User: What surface does this 87-residue minibinder cover on its target, a DUF1934 domain-containing protein from Nosocomiicoccus?

Target: MYRLKQTIKQKSGRENFSQTVKVEKILKGNRTFLKYDEMLNGETVPVILSIEDDVVRIMRSGPVTMKFQFVKGKLTDTVYETVAGRHRFKVYTTEVKTAEDEVFISYKLFENDEILGHYKYHLKKEA

Starting binder: SKEVDEEIEKQIEILREEFREKFSDVDPKDLEKLIDEVLKEAKEFVYKVIEANGGKLNRNSKRFLYFLSFKLMRKAVEKYRAEKAGQ

Backbone model:
């Protein structure tokens, strides 16, 4: 079992979330996939996290499909796909830590040149 | 549901106040019209997403509303400023 912690910090306030998730780890070449179901307001949301070299990608499935790409010190596109279309936002990743049983990501989300929020994502195997 | 509608209206009011602060250089009467138009459109999109999710609202849908609203609002203000400059 892994502990998933998330921090959302926006102008309106700060929110912290914590839950335990069962992770299926899949190794395929130089890629590591972590598959788990995230609980959001009583709903199960499938998540695929992949690690390839120094790039971490997260896809959350559902009516709002969210595709993140995290590269330390880089601006990347984040894509929100819905029935209303695809919407792109910029993500600046301030930190990425990947270890055998731990993934930590700290990032900022932008619309144009405006920061919309500061976010942390921490997935760590429980002892 | 009533709970979903109440939460959406709560998020809309948060966005309205943030837009008033961010775009305070726009004439207040014009700004309110832009905000009303943008948030009406953003609501329509979010309700389509909620309907596709069995009528449920979650954190991802709320993040979508927030981000989409800022994107639409910036586009609306940019168009407004271009029209003012052309007059």
């Amino acid at each position: 079992m892994y502990r998933l912690k998330q921090t959302i910090k926006q102008k309106s306030g700060r929110e912290n979330f914590s839950q335990t998730v069962k992770v299926e780890k899949i190794l395929k070449g130089n890629r590591t996939f972590l598959k788990y179901d995230e609980m959001l307001n009583g709903e199960t949301v499938p998540v695929i996290l992949s690690i390839e070299d120094d790039v971490v990608r997260i896809m959350r499935s559902g009516p709002v499909t969210m595709k993140f790409q995290f590269v330390k010190g880089k601006l990347t596109d984040t894509v929100y796909e819905t029935v209303a279309g695809r919407h792109r936002f910029k993500v600046y990743t301030t930190e990425v830590k990947t270890a055998e049983d731990e993934v930590f990501i700290s990032y900022k989300l932008f619309e144009n040149d405006e920061i919309l929020g500061h976010y942390k994502y921490h997935l760590k195997k429980e002892a | 549901s009533k709970e979903v509608d109440e939460e959406i209206e709560k998020q809309i009011e948060i966005l309205r106040e943030e837009f008033r602060e961010k775009f305070s250089d726009v004439d207040p009467k014009d700004l309110e019209k832009l905000i009303d138009e943008v948030l009406k459109e953003a609501k329509e999109f979010v309700y389509k997403v909620i309907e596709a999710n069995g009528g449920k609202l979650n954190r991802n849908s709320k993040r979508f509303l927030y981000f989409l609203s800022f994107k639409l609002m910036r586009k609306a203000v940019e168009k407004y400023r271009a029209e003012k400059a052309g007059q």

Advisor: It covers a set of strands and their loops, where the target's hydrophobic L40, M66, F89 and L116 lie among its charged E38, E43, R60 and E111. The binder's third helix supplies most contacts, joined by the preceding loop and the other two helices. All structures and binding outcomes here are computed, not measured.

User: Call the best design so far the reference. Is N60D expected to raise or lower affinity?

Advisor: It is expected to raise it greatly, and becomes the reference. On helix 3, aspartate keeps asparagine's contacts with the target's L40 and M66 and adds a salt bridge to its R60. Gaining a complementary charge without extra bulk probably explains the improvement.

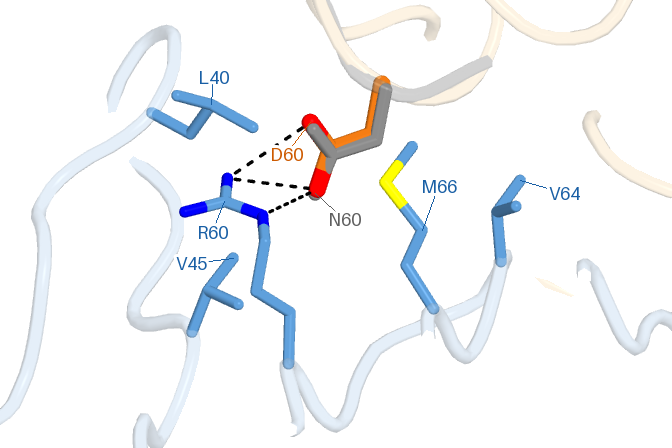
N60D, with the old side chain gray, the new one orange, and target L40, R60 and M66 blue. Each close-up shows one of several predicted models, with close polar atoms joined by dashes; only those that persist from model to model count as bonds in the text.

User: If N53M were built, would it beat the reference?

Advisor: Probably not; it is predicted to fall far short. The loop asparagine hydrogen-bonds to target E43 and rests against P63. Methionine keeps only the P63 contact, and the binder's N58 also loses E43, suggesting that the hydrogen bond helps seat the loop.

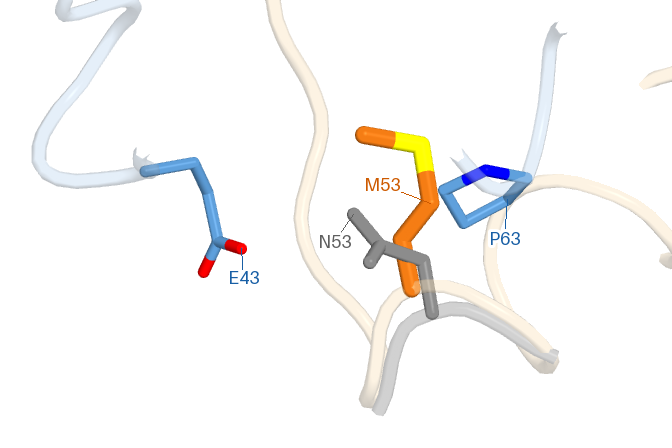
N53M beside target E43 and P63.

User: Does D60W damage the interface?

Advisor: Yes, predicted binding suffers badly. Tryptophan touches the target's L40, R60 and M66 but cannot form the salt bridge. The binder's N58 and R59 also lose hydrogen bonds, perhaps displaced by the large ring.

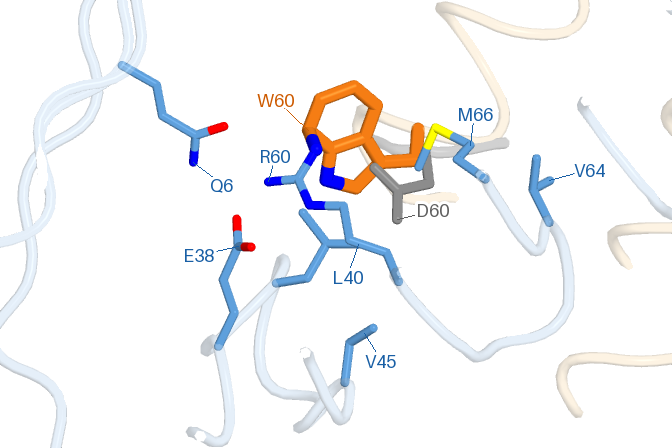
D60W among target L40, R60 and M66.

User: Which binds more tightly, R59E or the reference?

Advisor: Neither; they are modelled as about equal, so arginine stays. At the start of helix 3, glutamate gives up a salt bridge to target E38 and sits near the like-charged E15. It retains packing against target F17 and a backbone hydrogen bond to N41, which may matter more than charge here.

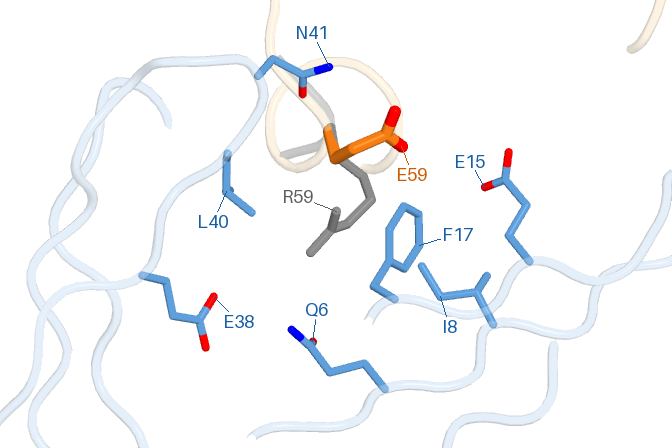
R59E near target E15, F17, E38 and N41.

User: Should F64V with Y66P enhance or reduce affinity?

Advisor: The pair is expected to reduce it. In helix 3, valine still reaches the target's V64 but loses T82 and H87, while proline gives up most of tyrosine's contact with target Q10. Proline can also distort a helix, though neither mutation can be blamed alone.

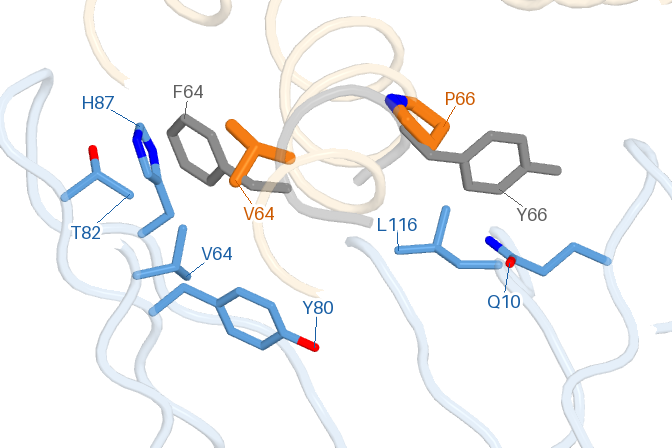
F64V and Y66P with target Q10, V64, T82 and H87.

User: Would a mutant carrying N53L and R74E outperform the reference?

Advisor: Probably not; it is computed to be far worse, with no reliable bound arrangement. Leucine cannot make the loop's hydrogen bond to target E43, and glutamate on helix 3 would put a negative charge by target E111, where arginine rests. Either could contribute.

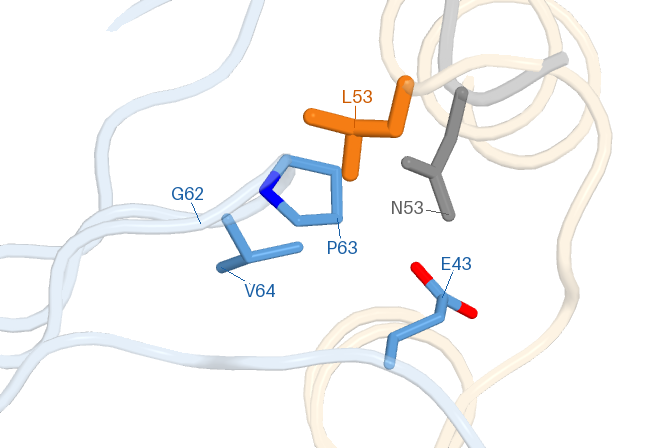
N53L laid onto the earlier design's pose, near target E43 and P63.

User: Can you tell me whether V49K harms binding?

Advisor: Yes, the predicted harm is severe. This helix 2 valine nestles against the target's P63 and T82. The mutant cannot be placed with confidence, so it is only an inference that a long, charged side chain fits poorly there.

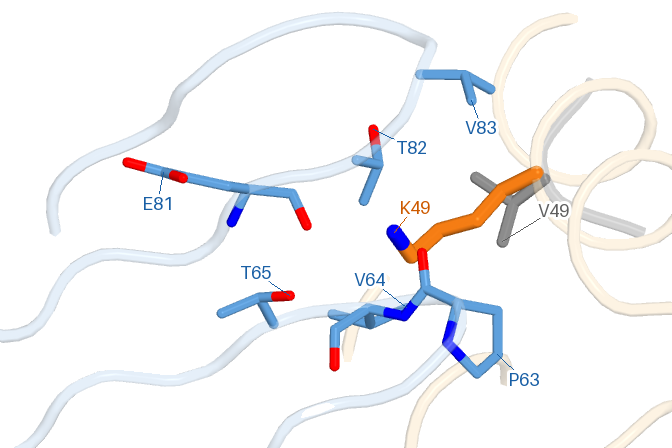
V49K overlaid on the earlier design's pose, beside target P63 and T82.

User: Compare F70H with the reference: which holds the target more tightly?

Advisor: F70H is predicted to, and is carried forward. Both rings lie against target L116 from helix 3. Histidine is smaller and more polar, but the unchanged contacts do not explain the gain.

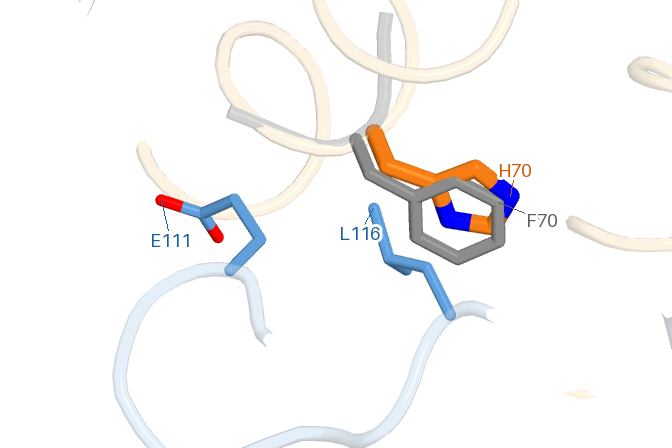
F70H with target E111 and L116.

User: Are I14V and V49A together expected to strengthen or weaken binding?

Advisor: They are expected to weaken it. Position 14 on helix 1 only grazes target S12 either way, whereas alanine at 49 keeps target T82 but loses P63. That lost packing is a plausible cause, although the pairing leaves it unproven.

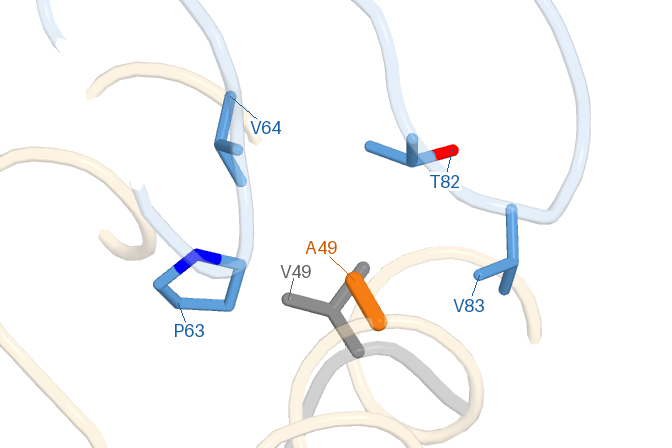
V49A beside target P63 and T82.

User: Would R74K beat the reference?

Advisor: Probably not; its modelled binding is weaker. Arginine on helix 3 lies against the target's E111 and N112 and forms a salt bridge with E111. Lysine keeps the charge but merely brushes N112 and E114, so arginine's reach and broad tip seem to matter.

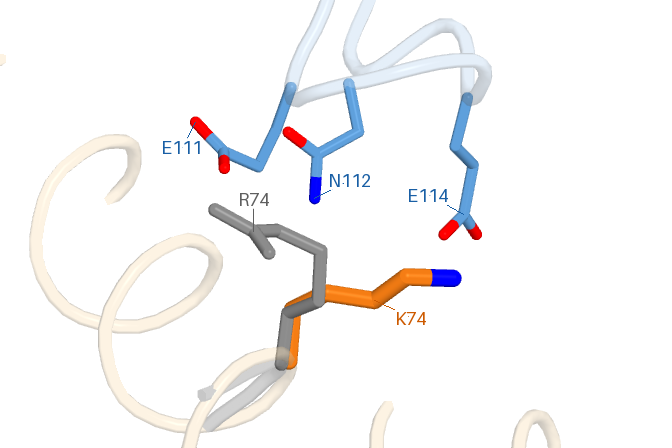
R74K near target E111, N112 and E114.

User: Does combining F45A and R63E hurt the interface?

Advisor: No, binding is predicted to benefit, and both enter the reference. Alanine on helix 2 nearly lets go of target A84. On helix 3, position 63 trades a hydrogen bond to target Y107 and packing against Y119 for a hydrogen bond to Q10. Neither mutation can take sole credit.

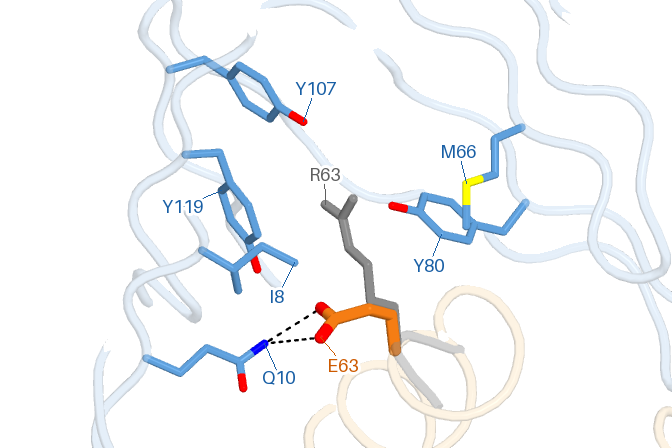
R63E among target Q10, Y107 and Y119.

User: Between K71Y and the reference, which is the tighter binder?

Advisor: They look equivalent in the predictions, so lysine stays. From helix 3, lysine touches the target's F89 and E111. Tyrosine keeps only E111, and binder F67 loses target Y119, at no evident cost.

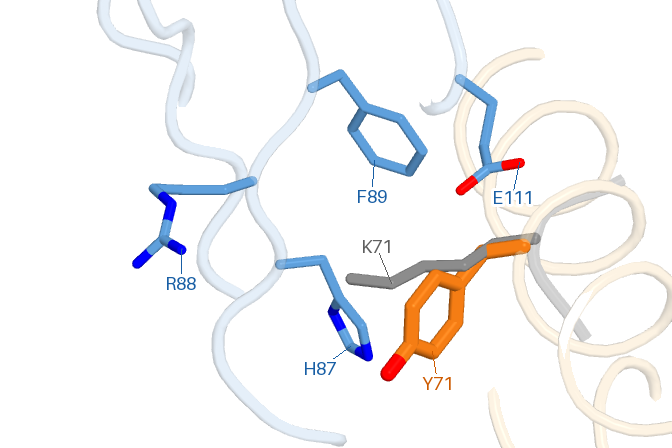
K71Y beside target F89 and E111.

User: Is K48R likely to enhance or reduce affinity?

Advisor: It is expected to do neither, and is not kept. Lysine on helix 2 scarcely reaches target V83, while arginine lies against it and hydrogen-bonds to its backbone. Extra contacts need not bring a net gain.

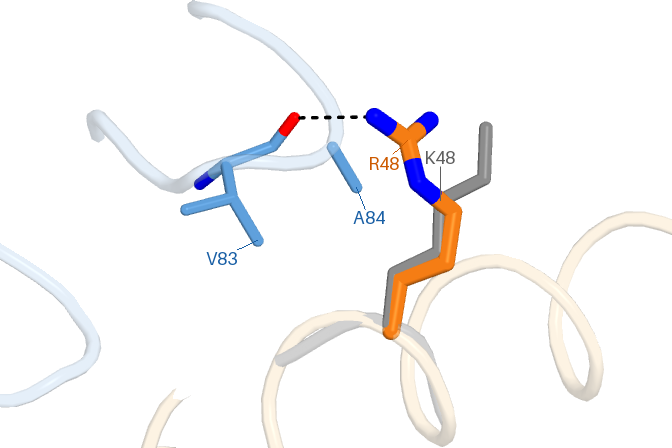
K48R with target V83 and A84.

User: Suppose K71I were made. Would it overtake the reference?

Advisor: Probably not; it is predicted to bind less well. Isoleucine keeps target F89 and E111 and adds H87. Binder F67 loses target Y119, but that also happens with the tolerated tyrosine, so the contacts leave this unexplained. A beta-branched side chain may suit the helix less well.

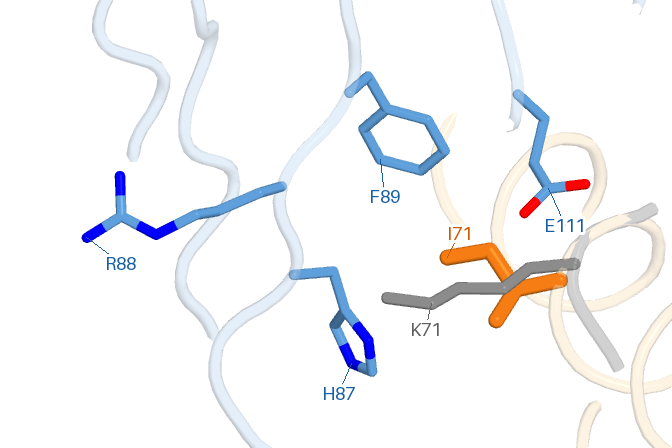
K71I among target H87, F89 and E111.

User: Is F67G damaging to the interface?

Advisor: No, computed binding improves, and this mutant becomes the reference. Phenylalanine on helix 3 contacts the target's Y80, F89, L109, L116 and Y119, and glycine surrenders nearly all of that. Meanwhile binder K48, E63 and Y66 gain packing against target A84, Y119 and L116, respectively. Removing the ring may let its neighbours settle closer.

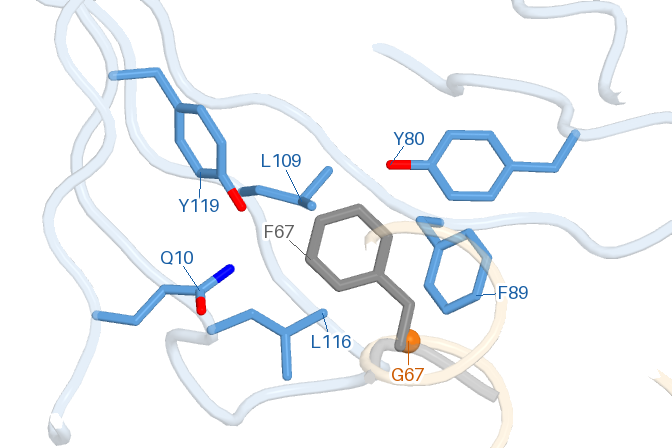
F67G facing target Y80, F89, L109, L116 and Y119.

User: Which binds better, the reference or a mutant with L57S and D60N?

Advisor: The reference, by a wide predicted margin. Loop position 57 has little target contact with either side chain, while asparagine at 60 forfeits the salt bridge to target R60. The earlier N60D result points to that loss, though serine may contribute.

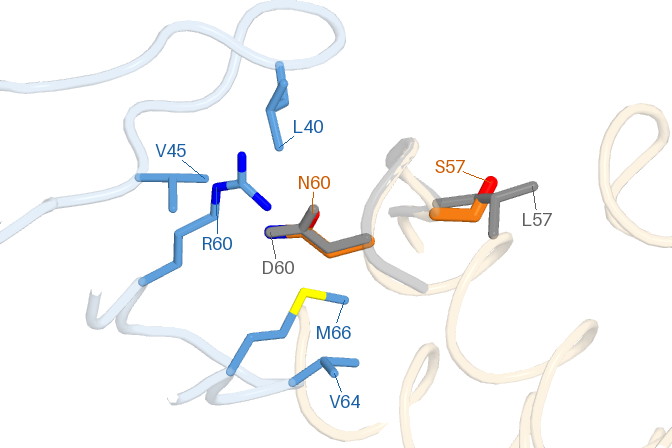
D60N and L57S, with target L40, R60 and M66.

User: Which way is E63I expected to move affinity?

Advisor: Sharply down, by prediction. In the reference, glutamate hydrogen-bonds to the target's Q10 and Y119. Isoleucine makes neither bond and leans on target Y80 instead, which suggests that hydrophobic contact cannot replace these polar links.

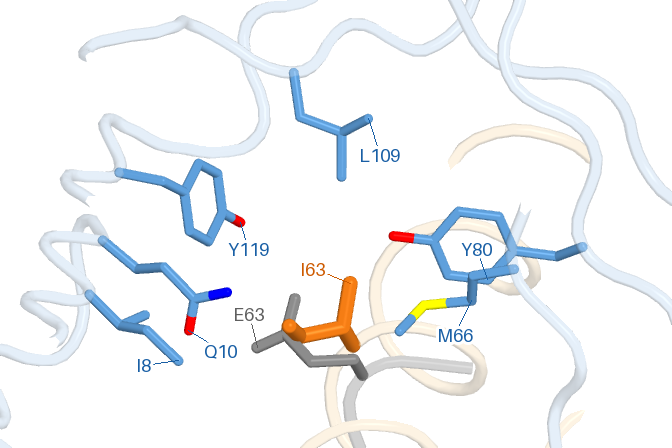
E63I near target Q10, Y80 and Y119.

User: Would K56L plus N58D do better than the reference?

Advisor: Probably not; this loop pair is modelled as weaker. Leucine preserves lysine's contact with target E43, while aspartate keeps L40 and N41 but loses E43. Removing a positive charge and adding a negative one near that glutamate may be unfavorable, but the effects are not separated.

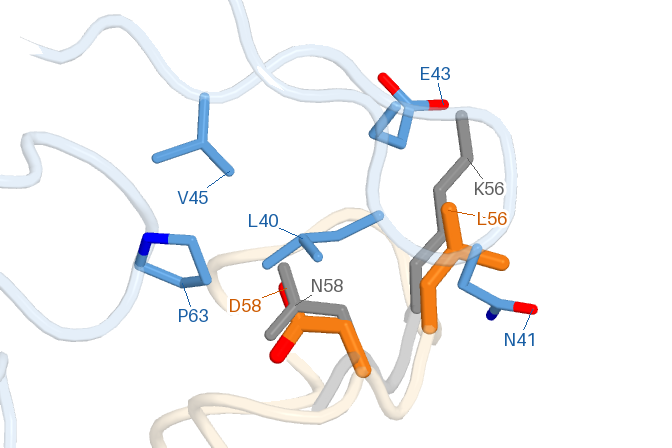
K56L and N58D beside target L40, N41 and E43.

User: Does A45M disrupt the interface?

Advisor: No, predicted binding holds about level, and alanine stays. Methionine restores packing from this helix 2 position against target A84, but binder K48 loses that same partner and L68 loses target H87, possibly cancelling any benefit.

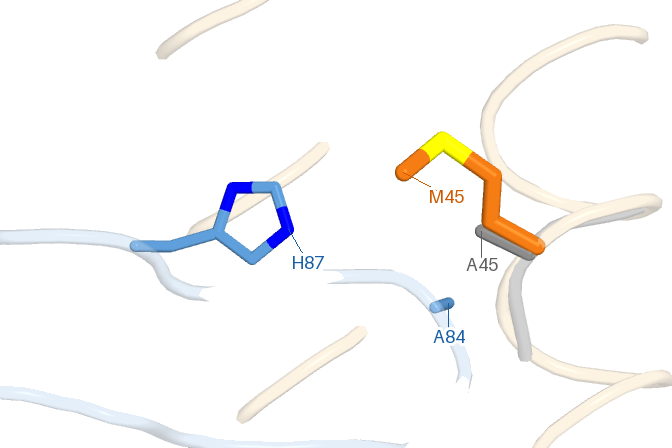
A45M near target A84 and H87.

User: Which design ranks highest overall?

Advisor: The one carrying F45A, N60D, R63E, F67G and F70H. It is predicted to bind far better than the start, with a confidently modelled interface.

Final binder: SKEVDEEIEKQIEILREEFREKFSDVDPKDLEKLIDEVLKEAKEAVYKVIEANGGKLNRDSKEFLYGLSHKLMRKAVEKYRAEKAGQ

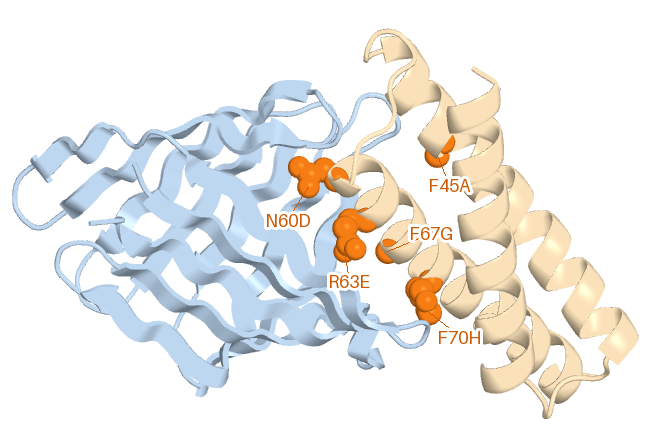
The final complex, with the target pale blue, the binder pale orange, and side chains that differ from the start as orange spheres.

User: What does this target want from a binder?

Advisor: The predictions favor well-matched polar side chains along helix 3: aspartate at 60 for target R60, glutamate at 63 for target Q10 and Y119, and arginine at 74 for target E111. They also favor valine at 49 against target P63 and T82, and asparagine at 53 to hydrogen-bond with target E43. Glycine at 67 and histidine at 70 both outrank phenylalanine, so more hydrophobic bulk is not always better. Keeping binder K56, N58, F64 and Y66 looks prudent, though that evidence comes from paired mutations.

Binder positions 45, 48 and 59 tolerate the replacements tried, and 71 accepts tyrosine but fares worse with isoleucine. The predictions argue against lysine at 49 or 74, losing the negative charge at 60, and hydrophobic replacements for the hydrogen-bonding residues at 53 and 63.